Designing a nanobody against a Dabb family protein

The starting design is a nanobody that sits across the strands and a helix of its target, a Dabb family protein from Candidatus Egerieicola.

Target sequence: MVQHFLLWRFTDEIRAGDTAPYLEQIADSVATLSQIPQVLSAGIRPLLPGGEWDFLFCVTVQDITQIPVYQNHPLHQAHQKRCQDWLVKRTAFDVQVLDNE

Starting design: QVQLVESGGGLVQAGGSLRLSCAASGRTSSIYIVGWFRQAPGKEREIVGAINWGWRMLYYADSVRGRVTISRDYAQNTVYLQMNSLKPEDTAVYYCAADRRDRLIINRPPSSYDYWGQGTQVTVSS

Here is the predicted structure of the unmutated complex.
Amino acid sequence: MVQHFLLWRFTDEIRAGDTAPYLEQIADSVATLSQIPQVLSAGIRPLLPGGEWDFLFCVTVQDITQIPVYQNHPLHQAHQKRCQDWLVKRTAFDVQVLDNE
Amino acid sequence: QVQLVESGGGLVQAGGSLRLSCAASGRTSSIYIVGWFRQAPGKEREIVGAINWGWRMLYYADSVRGRVTISRDYAQNTVYLQMNSLKPEDTAVYYCAADRRDRLIINRPPSSYDYWGQGTQVTVSS
């Protein structure tokens, strides 16, 4: 199995205020991604304040070739449209995990 | 220790909906994953879906994807399984189970779970 991680940064306007409402809406939006057949799981975790990044995203798929398939799914496109105006930059990395333990 | 109690089962017509509840009590702060399982007569227990509480991370099995959602009420220490568009093949005893480990791979077998509820019957008539 492969995990696709993203670190995300909010706009400066959002960072200057209360980020909790945005994190809640993003978590609700990410929950819809688990209905995508290639998605074994998807979730977010807020980061501690003071760094460059605001939250960590993780999606788990069976193998690396399923990442572009998941990303092209209509549910992913809808999620991206809901959240894109809140976010200014990202970085991504992939992790190989052991299948079945 | 942790105790899990399922509720919300019953008889429903095909195409109908049910919401199952899994109420957790005891040392619930040590639970990271709640899984929903089902067992039809003569079949092995199978996963329906799971949630990791800390990540709000969700998994759904292929047989139910698009028809179920899992959610959590932190105030009541309760996890819900909303089932829609029910089919006769969804007839089973439904169980919730809890895992004390914070895992990113949450589609795990029954042997991974530390605590189990007693189950609630769901019967879908045609």

All structures and outcomes here are computed predictions, untested by experiment. Numbering runs sequentially along each chain, without an antibody scheme.

The binder's CDR2 loop lays Trp55 and Met57 on the target's strands, while its Arg56 and Leu58 face the helix. Framework residues meet target Ser34, Gln35 and Pro37. CDR3 reaches both ends of the target chain, and its Asp102 forms a salt bridge with target Arg45. Each candidate mutates the running best, initially this design, and its mutations are kept only if it improves on it.

1. Where is a candidate with tryptophan in place of Gly54, leucine in place of Tyr59, serine in place of Ile105 and histidine in place of Ile106 predicted to land? Gly54 grazes target Ile44 and Arg45, Tyr59 touches target Leu40, and the isoleucines cover target Met1, Val97 and Ser41. Far below the running best. No reliable pose emerges, and the four effects cannot be separated.

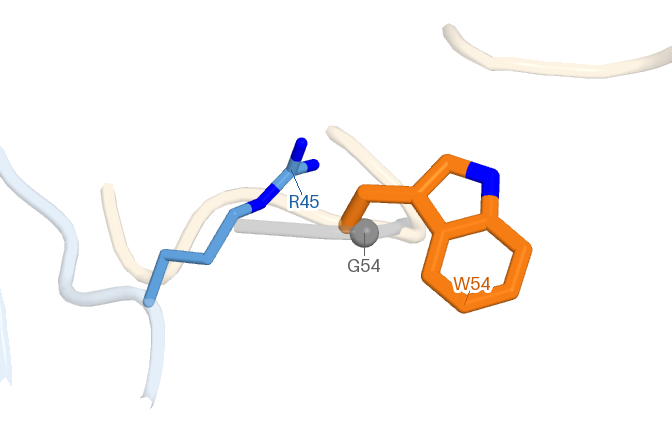
Tryptophan in place of Gly54, overlaid on the earlier pose near target Arg45, with the old side chain gray, the new orange and the target blue. Here and below, any dashes link polar atoms that lie close in one sampled model; only those that persist from model to model count as bonds in the text.

2. Is predicted binding tighter, looser or the same with isoleucine in place of Gly54 and serine in place of Arg56? Gly54 skims target Ile44 and Arg45; Arg56 forms salt bridges with target Glu24 and Asp28 and touches Ala27. About the same. Ile54 rests on target Arg45, while Ser56 only brushes target Ala42 and Gly43. The new packing may offset the lost bridges.

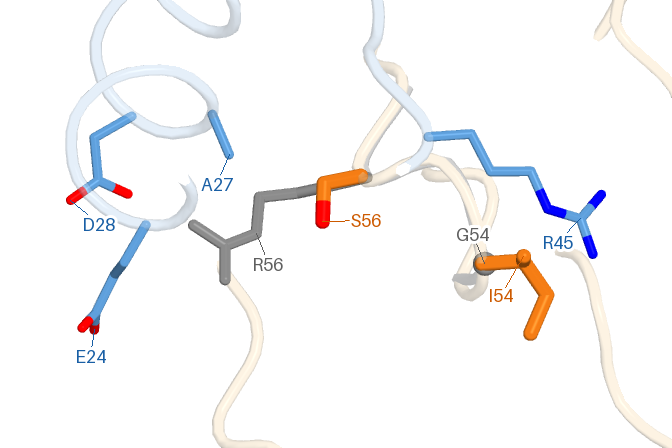
Serine in place of Arg56 and isoleucine in place of Gly54, with target Glu24, Ala27, Asp28 and Arg45.

3. Would isoleucine in place of Leu58 and valine in place of Ile105 improve the design? Leu58 touches target Ala31 and makes a backbone hydrogen bond to Ser34; Ile105 lies against target Met1 and Val97. Yes, a predicted improvement, and both mutations carry forward. Ile58 keeps the bond and shifts its packing to target Ser34, while Val105 retains both partners. Either may fit more snugly.

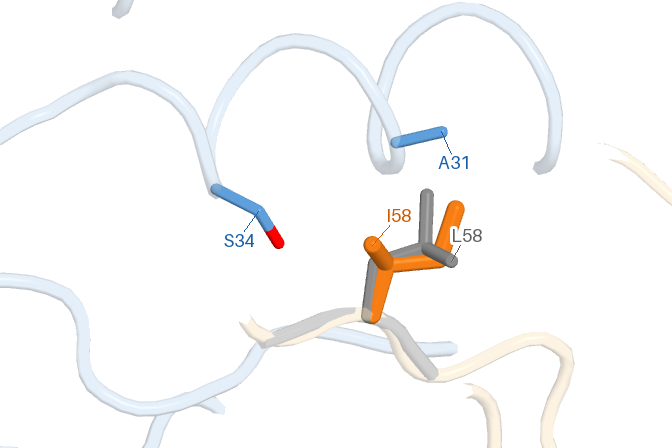
Isoleucine in place of Leu58, with target Ala31 and Ser34.

4. Where does glycine in place of Ser112, a CDR3 residue with no lasting target contact, land relative to the running best? On par in the prediction. Glycine makes no lasting contact either, which probably explains the indifference.

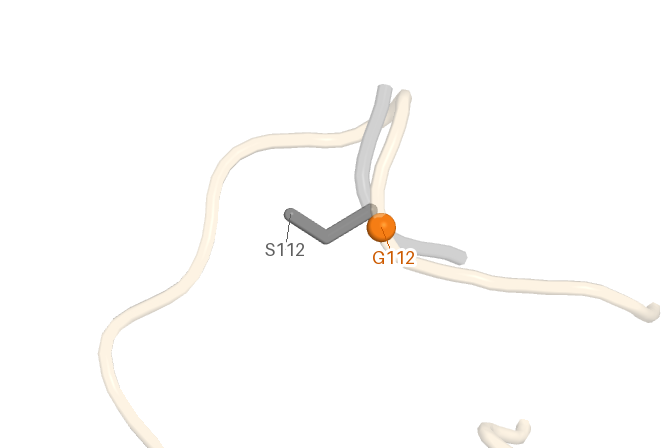
Glycine in place of Ser112, with no target residue close enough to draw.

5. What is the verdict on methionine in place of Trp55 and isoleucine in place of Val105? Trp55 lies against target Ile44, Arg45, Leu56 and Cys58, pairing backbones with Ile44; Val105 touches target Met1 and Val97. Much looser predicted binding, with no dependable pose. The starting design accommodates Ile105, so losing the broad tryptophan ring is the likelier cause, though it is not tested alone.

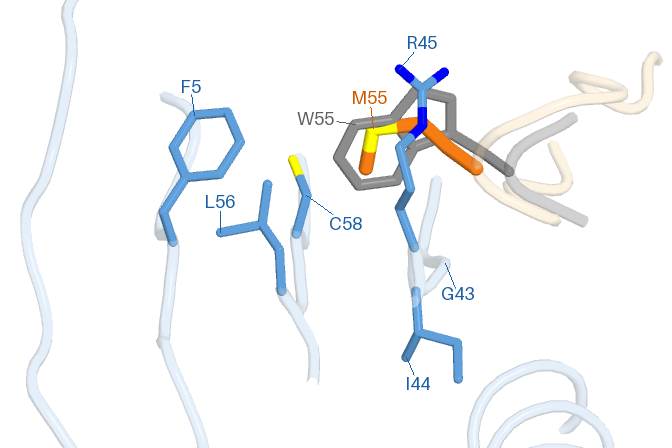
Methionine in place of Trp55, with target Ile44, Arg45, Leu56 and Cys58.

6. Would leucine in place of Arg56, which pairs with target Glu24 and leans on Ala27, be an upgrade? No, a large predicted setback. Leucine still touches target Ala27 but forms no salt bridge. Since serine is tolerated here alongside Ile54, the cost may come partly from putting a greasy group beside acidic residues.

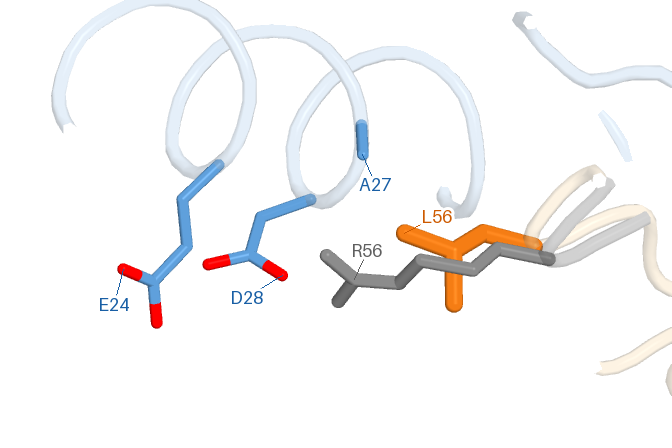
Leucine in place of Arg56, with target Glu24, Ala27 and Asp28.

7. Where does the candidate with asparagine in place of Gly54 and phenylalanine in place of Leu104 land? Gly54 grazes target Ile44 and Arg45, and Leu104 touches target Gln3. Far below the running best, as modelled. Asn54 meets target Arg45 and Phe104 stays on target Gln3, so the contacts do not explain the drop.

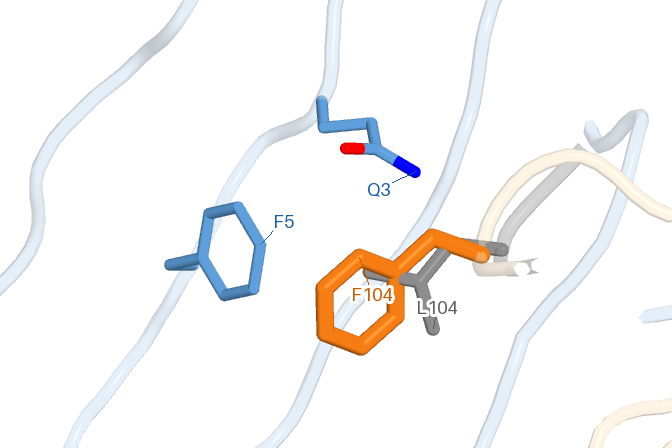
Phenylalanine in place of Leu104, with target Gln3 and Phe5.

8. Do phenylalanine in place of Ile58 and methionine in place of Tyr59 tighten, loosen or preserve predicted binding? Ile58 touches and hydrogen-bonds to target Ser34; Tyr59 rests on target Leu40. They loosen it. Phe58 keeps the bond, moves onto target Ala31 and pairs backbones with Ala42, while Met59 shifts to target Ser41. Extra bulk at 58 or the lost packing at 59 could be responsible.

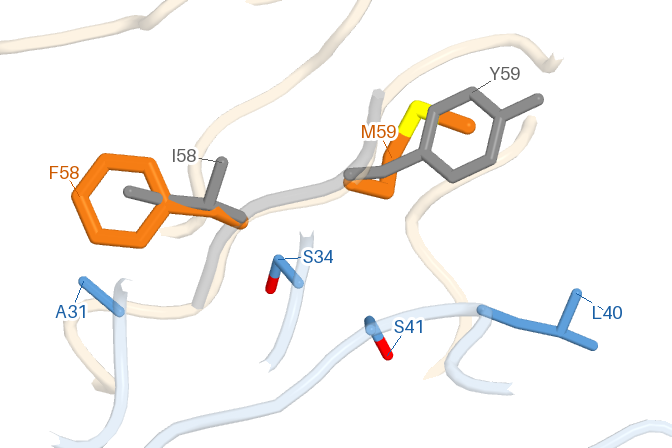
Phenylalanine in place of Ile58 and methionine in place of Tyr59, with target Ala31, Ser34, Leu40 and Ser41.

9. Would lysine in place of Gly54 and alanine in place of Tyr59 improve on the running best? Gly54 skims target Ile44 and Arg45; Tyr59 covers target Leu40. No, a predicted setback. Lys54 finds no stable partner and Ala59 touches target Ser41. Binder Arg65 gains a hydrogen bond to the backbone of target Val39, but CDR3 loses its packing on target Val97 and Ser41, which may outweigh that gain.

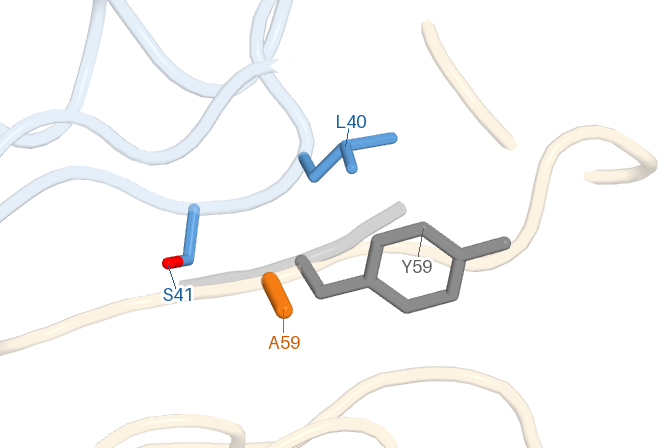
Alanine in place of Tyr59, with target Leu40 and Ser41.

10. Where do arginine in place of Tyr59 and glutamine in place of Arg103 leave the design? Tyr59 sits against target Leu40, and Arg103 just reaches target Glu101. Far below the running best in the prediction. With no trustworthy pose, there are no contacts to show which mutation matters.

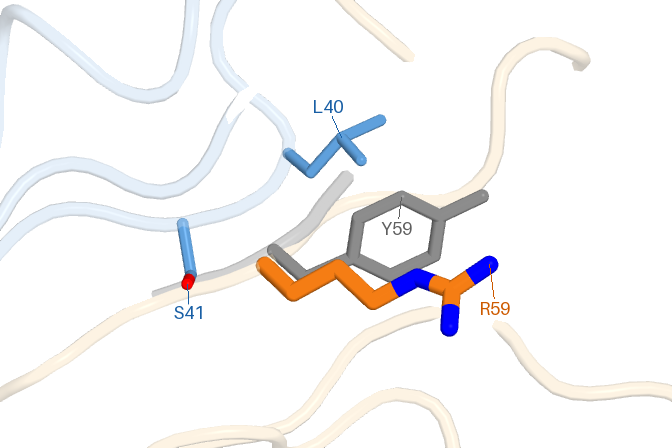
Arginine in place of Tyr59, with target Leu40 and Ser41.

11. Is binding expected to be tighter, looser or the same with aspartate in place of Val105, which nestles against target Met1 and Val97? Looser. Asp105 only brushes target Met1, although binder Arg65 gains a hydrogen bond to the backbone of target Val39. A charged group probably suits this hydrophobic patch poorly.

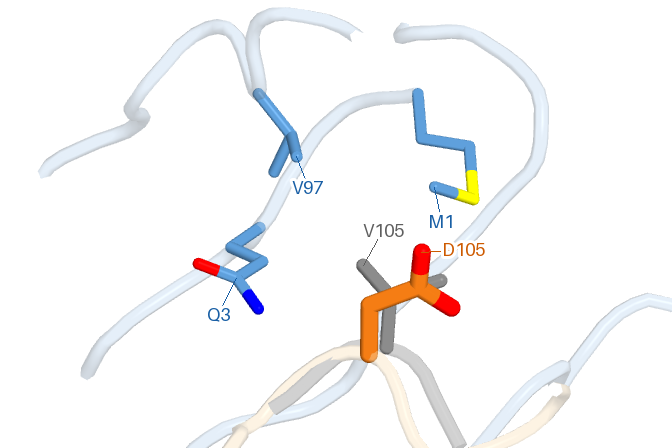
Aspartate in place of Val105, with target Met1, Gln3 and Val97.

12. Would it help to put lysine in place of Tyr32, arginine in place of Asn52, alanine in place of Gly54 and histidine in place of Tyr59? The first two lack lasting target contacts, Gly54 grazes target Ile44 and Arg45, and Tyr59 touches target Leu40. Yes, a large predicted improvement, and all four carry forward. Lys32 and Arg52 have no stable partners, Ala54 makes a backbone hydrogen bond to target Arg45, and His59 bonds to the backbone of target Leu40. Binder Trp55 adds target Phe5, binder Arg56 leans on target Asp28, and binder Leu104 pairs backbones with target Glu101. Binder Asp102 loses its salt bridge, and binder Val105 leaves target Val97. The new hydrogen bonds may drive the gain, but no single mutation can be credited.

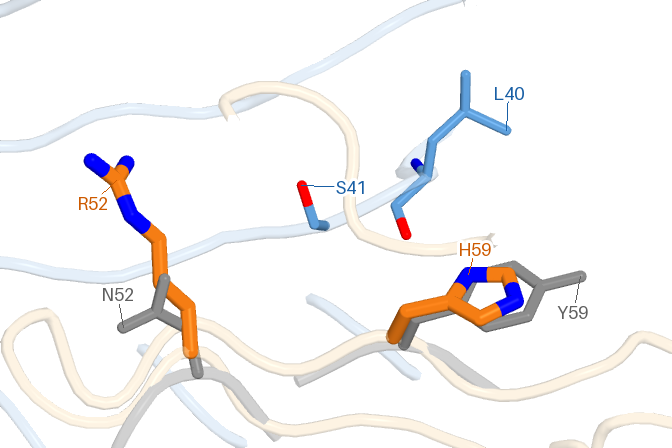
Histidine in place of Tyr59 and arginine in place of Asn52, with target Leu40 and Ser41.

13. Where does phenylalanine in place of both Ile58 and Leu104 land? Ile58 touches target Ala31 and Ser34, with backbone bonds to Ser34 and Ala42; Leu104 touches target Glu101, with backbone bonds to it and Gln3. Far below the running best, as computed. Those bonds survive, but Phe58 packs only against target Ala31, Phe104 shifts onto target Gln3, and binder Arg56 stops leaning on target Asp28. One or both rings may be too bulky.

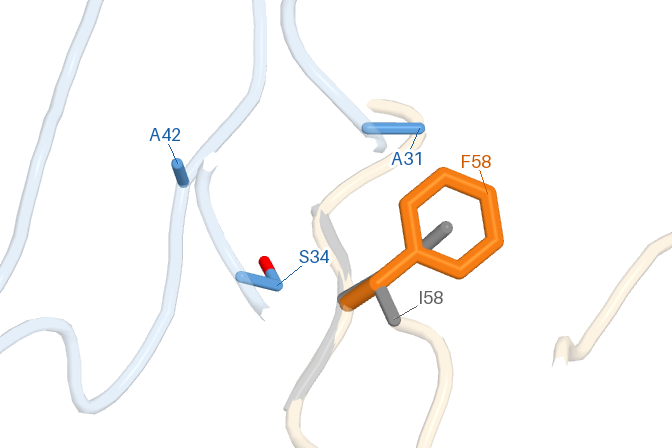
Phenylalanine in place of Ile58, with target Ala31, Ser34 and Ala42.

14. What is the verdict on tyrosine in place of both Trp55 and Leu104? Trp55 spans target Phe5, Ile44, Arg45, Leu56 and Cys58; Leu104 holds target Gln3 and Glu101. Much looser predicted binding. Tyr55 touches only target Arg45 and Pro46, losing the backbone bond to Ile44. Tyr104 keeps target Gln3 but trades Glu101 for Phe5 and Arg45. Binder Asp102 regains its salt bridge, binder Arg108 moves from target Asp99 and Asn100 to Glu101, and binder Arg56 loses packing on target Asp28. Poorer coverage of the strands is a plausible cause, though neither mutation is isolated.

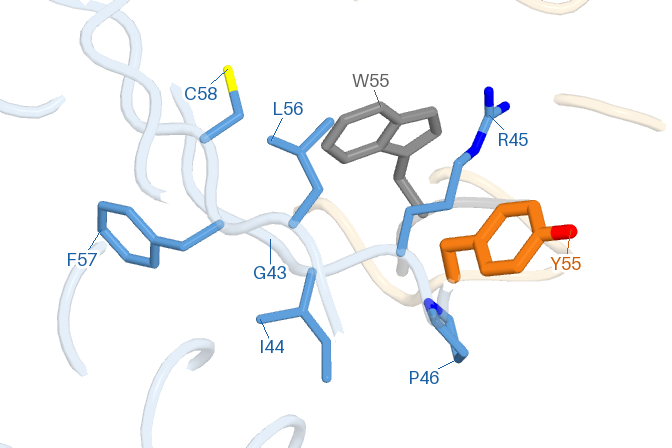
Tyrosine in place of Trp55, with target Ile44, Arg45, Pro46, Leu56 and Cys58.

15. Would leucine in place of Trp53, a CDR2 residue without lasting target contact, improve the design? Yes, a predicted improvement, and it carries forward. Leu53 has no stable partner either, and binder Ile58 loses its contact with target Ala31. The contacts do not explain the gain; an effect on loop shape is possible.

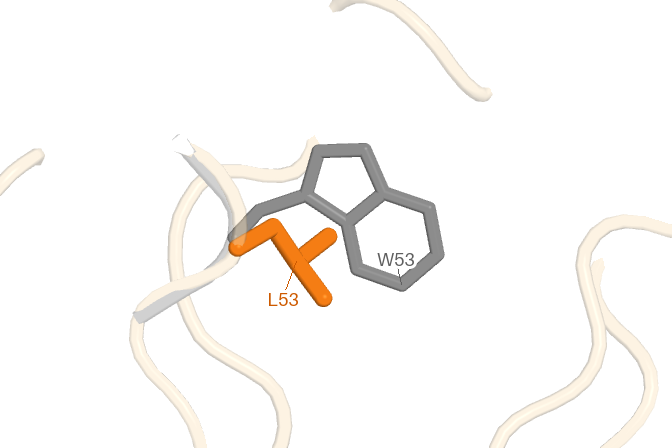
Leucine in place of Trp53, with no target residue close enough to draw.

16. Where does serine in place of Val105 land? The valine now touches target Met1, Val97 and Asp99 and pairs backbones with Glu101. Below the running best in the prediction. Ser105 keeps target Met1 and the backbone bond but loses the other two partners. Binder Ile58, Arg65 and Leu104 gain contacts with target Ala31, Ser34 and Val97 respectively, apparently too little to replace valine's nonpolar packing.

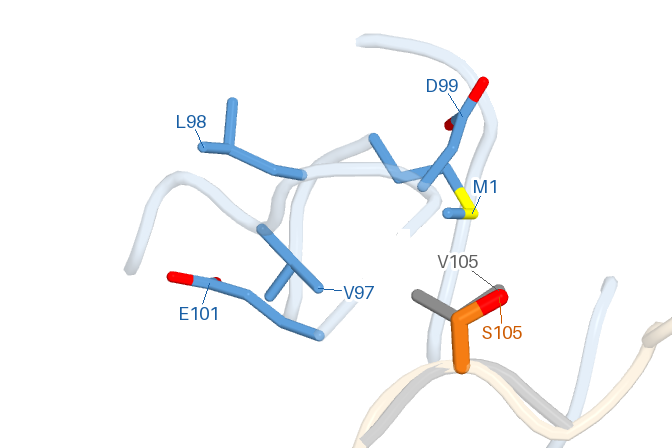
Serine in place of Val105, with target Met1, Val97, Asp99 and Glu101.

17. Is predicted binding tighter, looser or the same with methionine in place of Leu104, which rests on target Glu101 and makes backbone bonds to it and Gln3? About the same, so leucine stays. Met104 keeps these contacts and adds packing against target Gln3 and Val97. Its flexible chain probably fits much as leucine does.

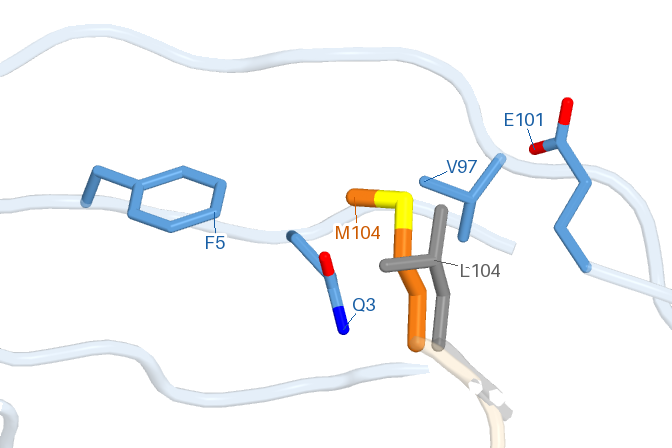
Methionine in place of Leu104, with target Gln3, Phe5, Val97 and Glu101.

The overall best is candidate 15, carrying Lys32, Arg52, Leu53, Ala54, Ile58, His59 and Val105. It is predicted to be far better than the start, with a confidently modelled interface.

Final design: QVQLVESGGGLVQAGGSLRLSCAASGRTSSIKIVGWFRQAPGKEREIVGAIRLAWRMIHYADSVRGRVTISRDYAQNTVYLQMNSLKPEDTAVYYCAADRRDRLVINRPPSSYDYWGQGTQVTVSS

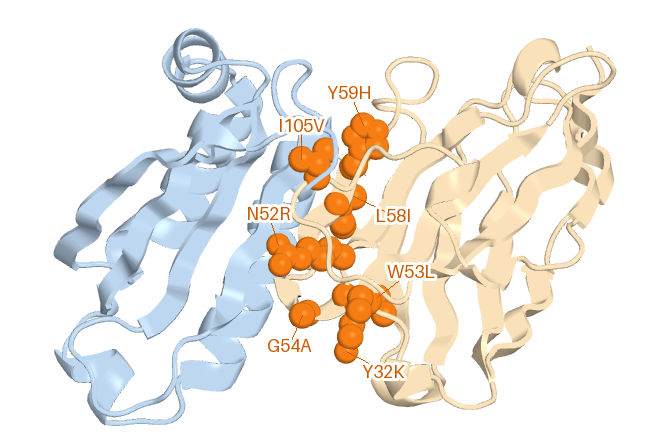
The whole final complex, with the target pale blue, the binder pale orange and the mutated side chains as orange spheres.

The predictions favor a binder whose CDR2 carries the interface. Trp55 spreads a broad ring over the target's strands beside Met57, which is never varied, and Arg56 offers a positive charge to target Glu24 and Asp28. They also favor small Ala54, branched Ile58 and hydrogen-bonding His59, although each arrives with other mutations. Leucine is preferred to tryptophan at 53, despite making no lasting contact.

In CDR3, the predictions favor leucine or methionine at 104 and a compact hydrophobic residue at 105, facing target Met1 and Val97, with both backbones bonded to target Glu101. The clearest things to avoid are leucine at 56 and serine or aspartate at 105. Replacing Trp55 or placing aromatic rings at 58 or 104 is also disfavored, though that evidence comes only from combined mutations.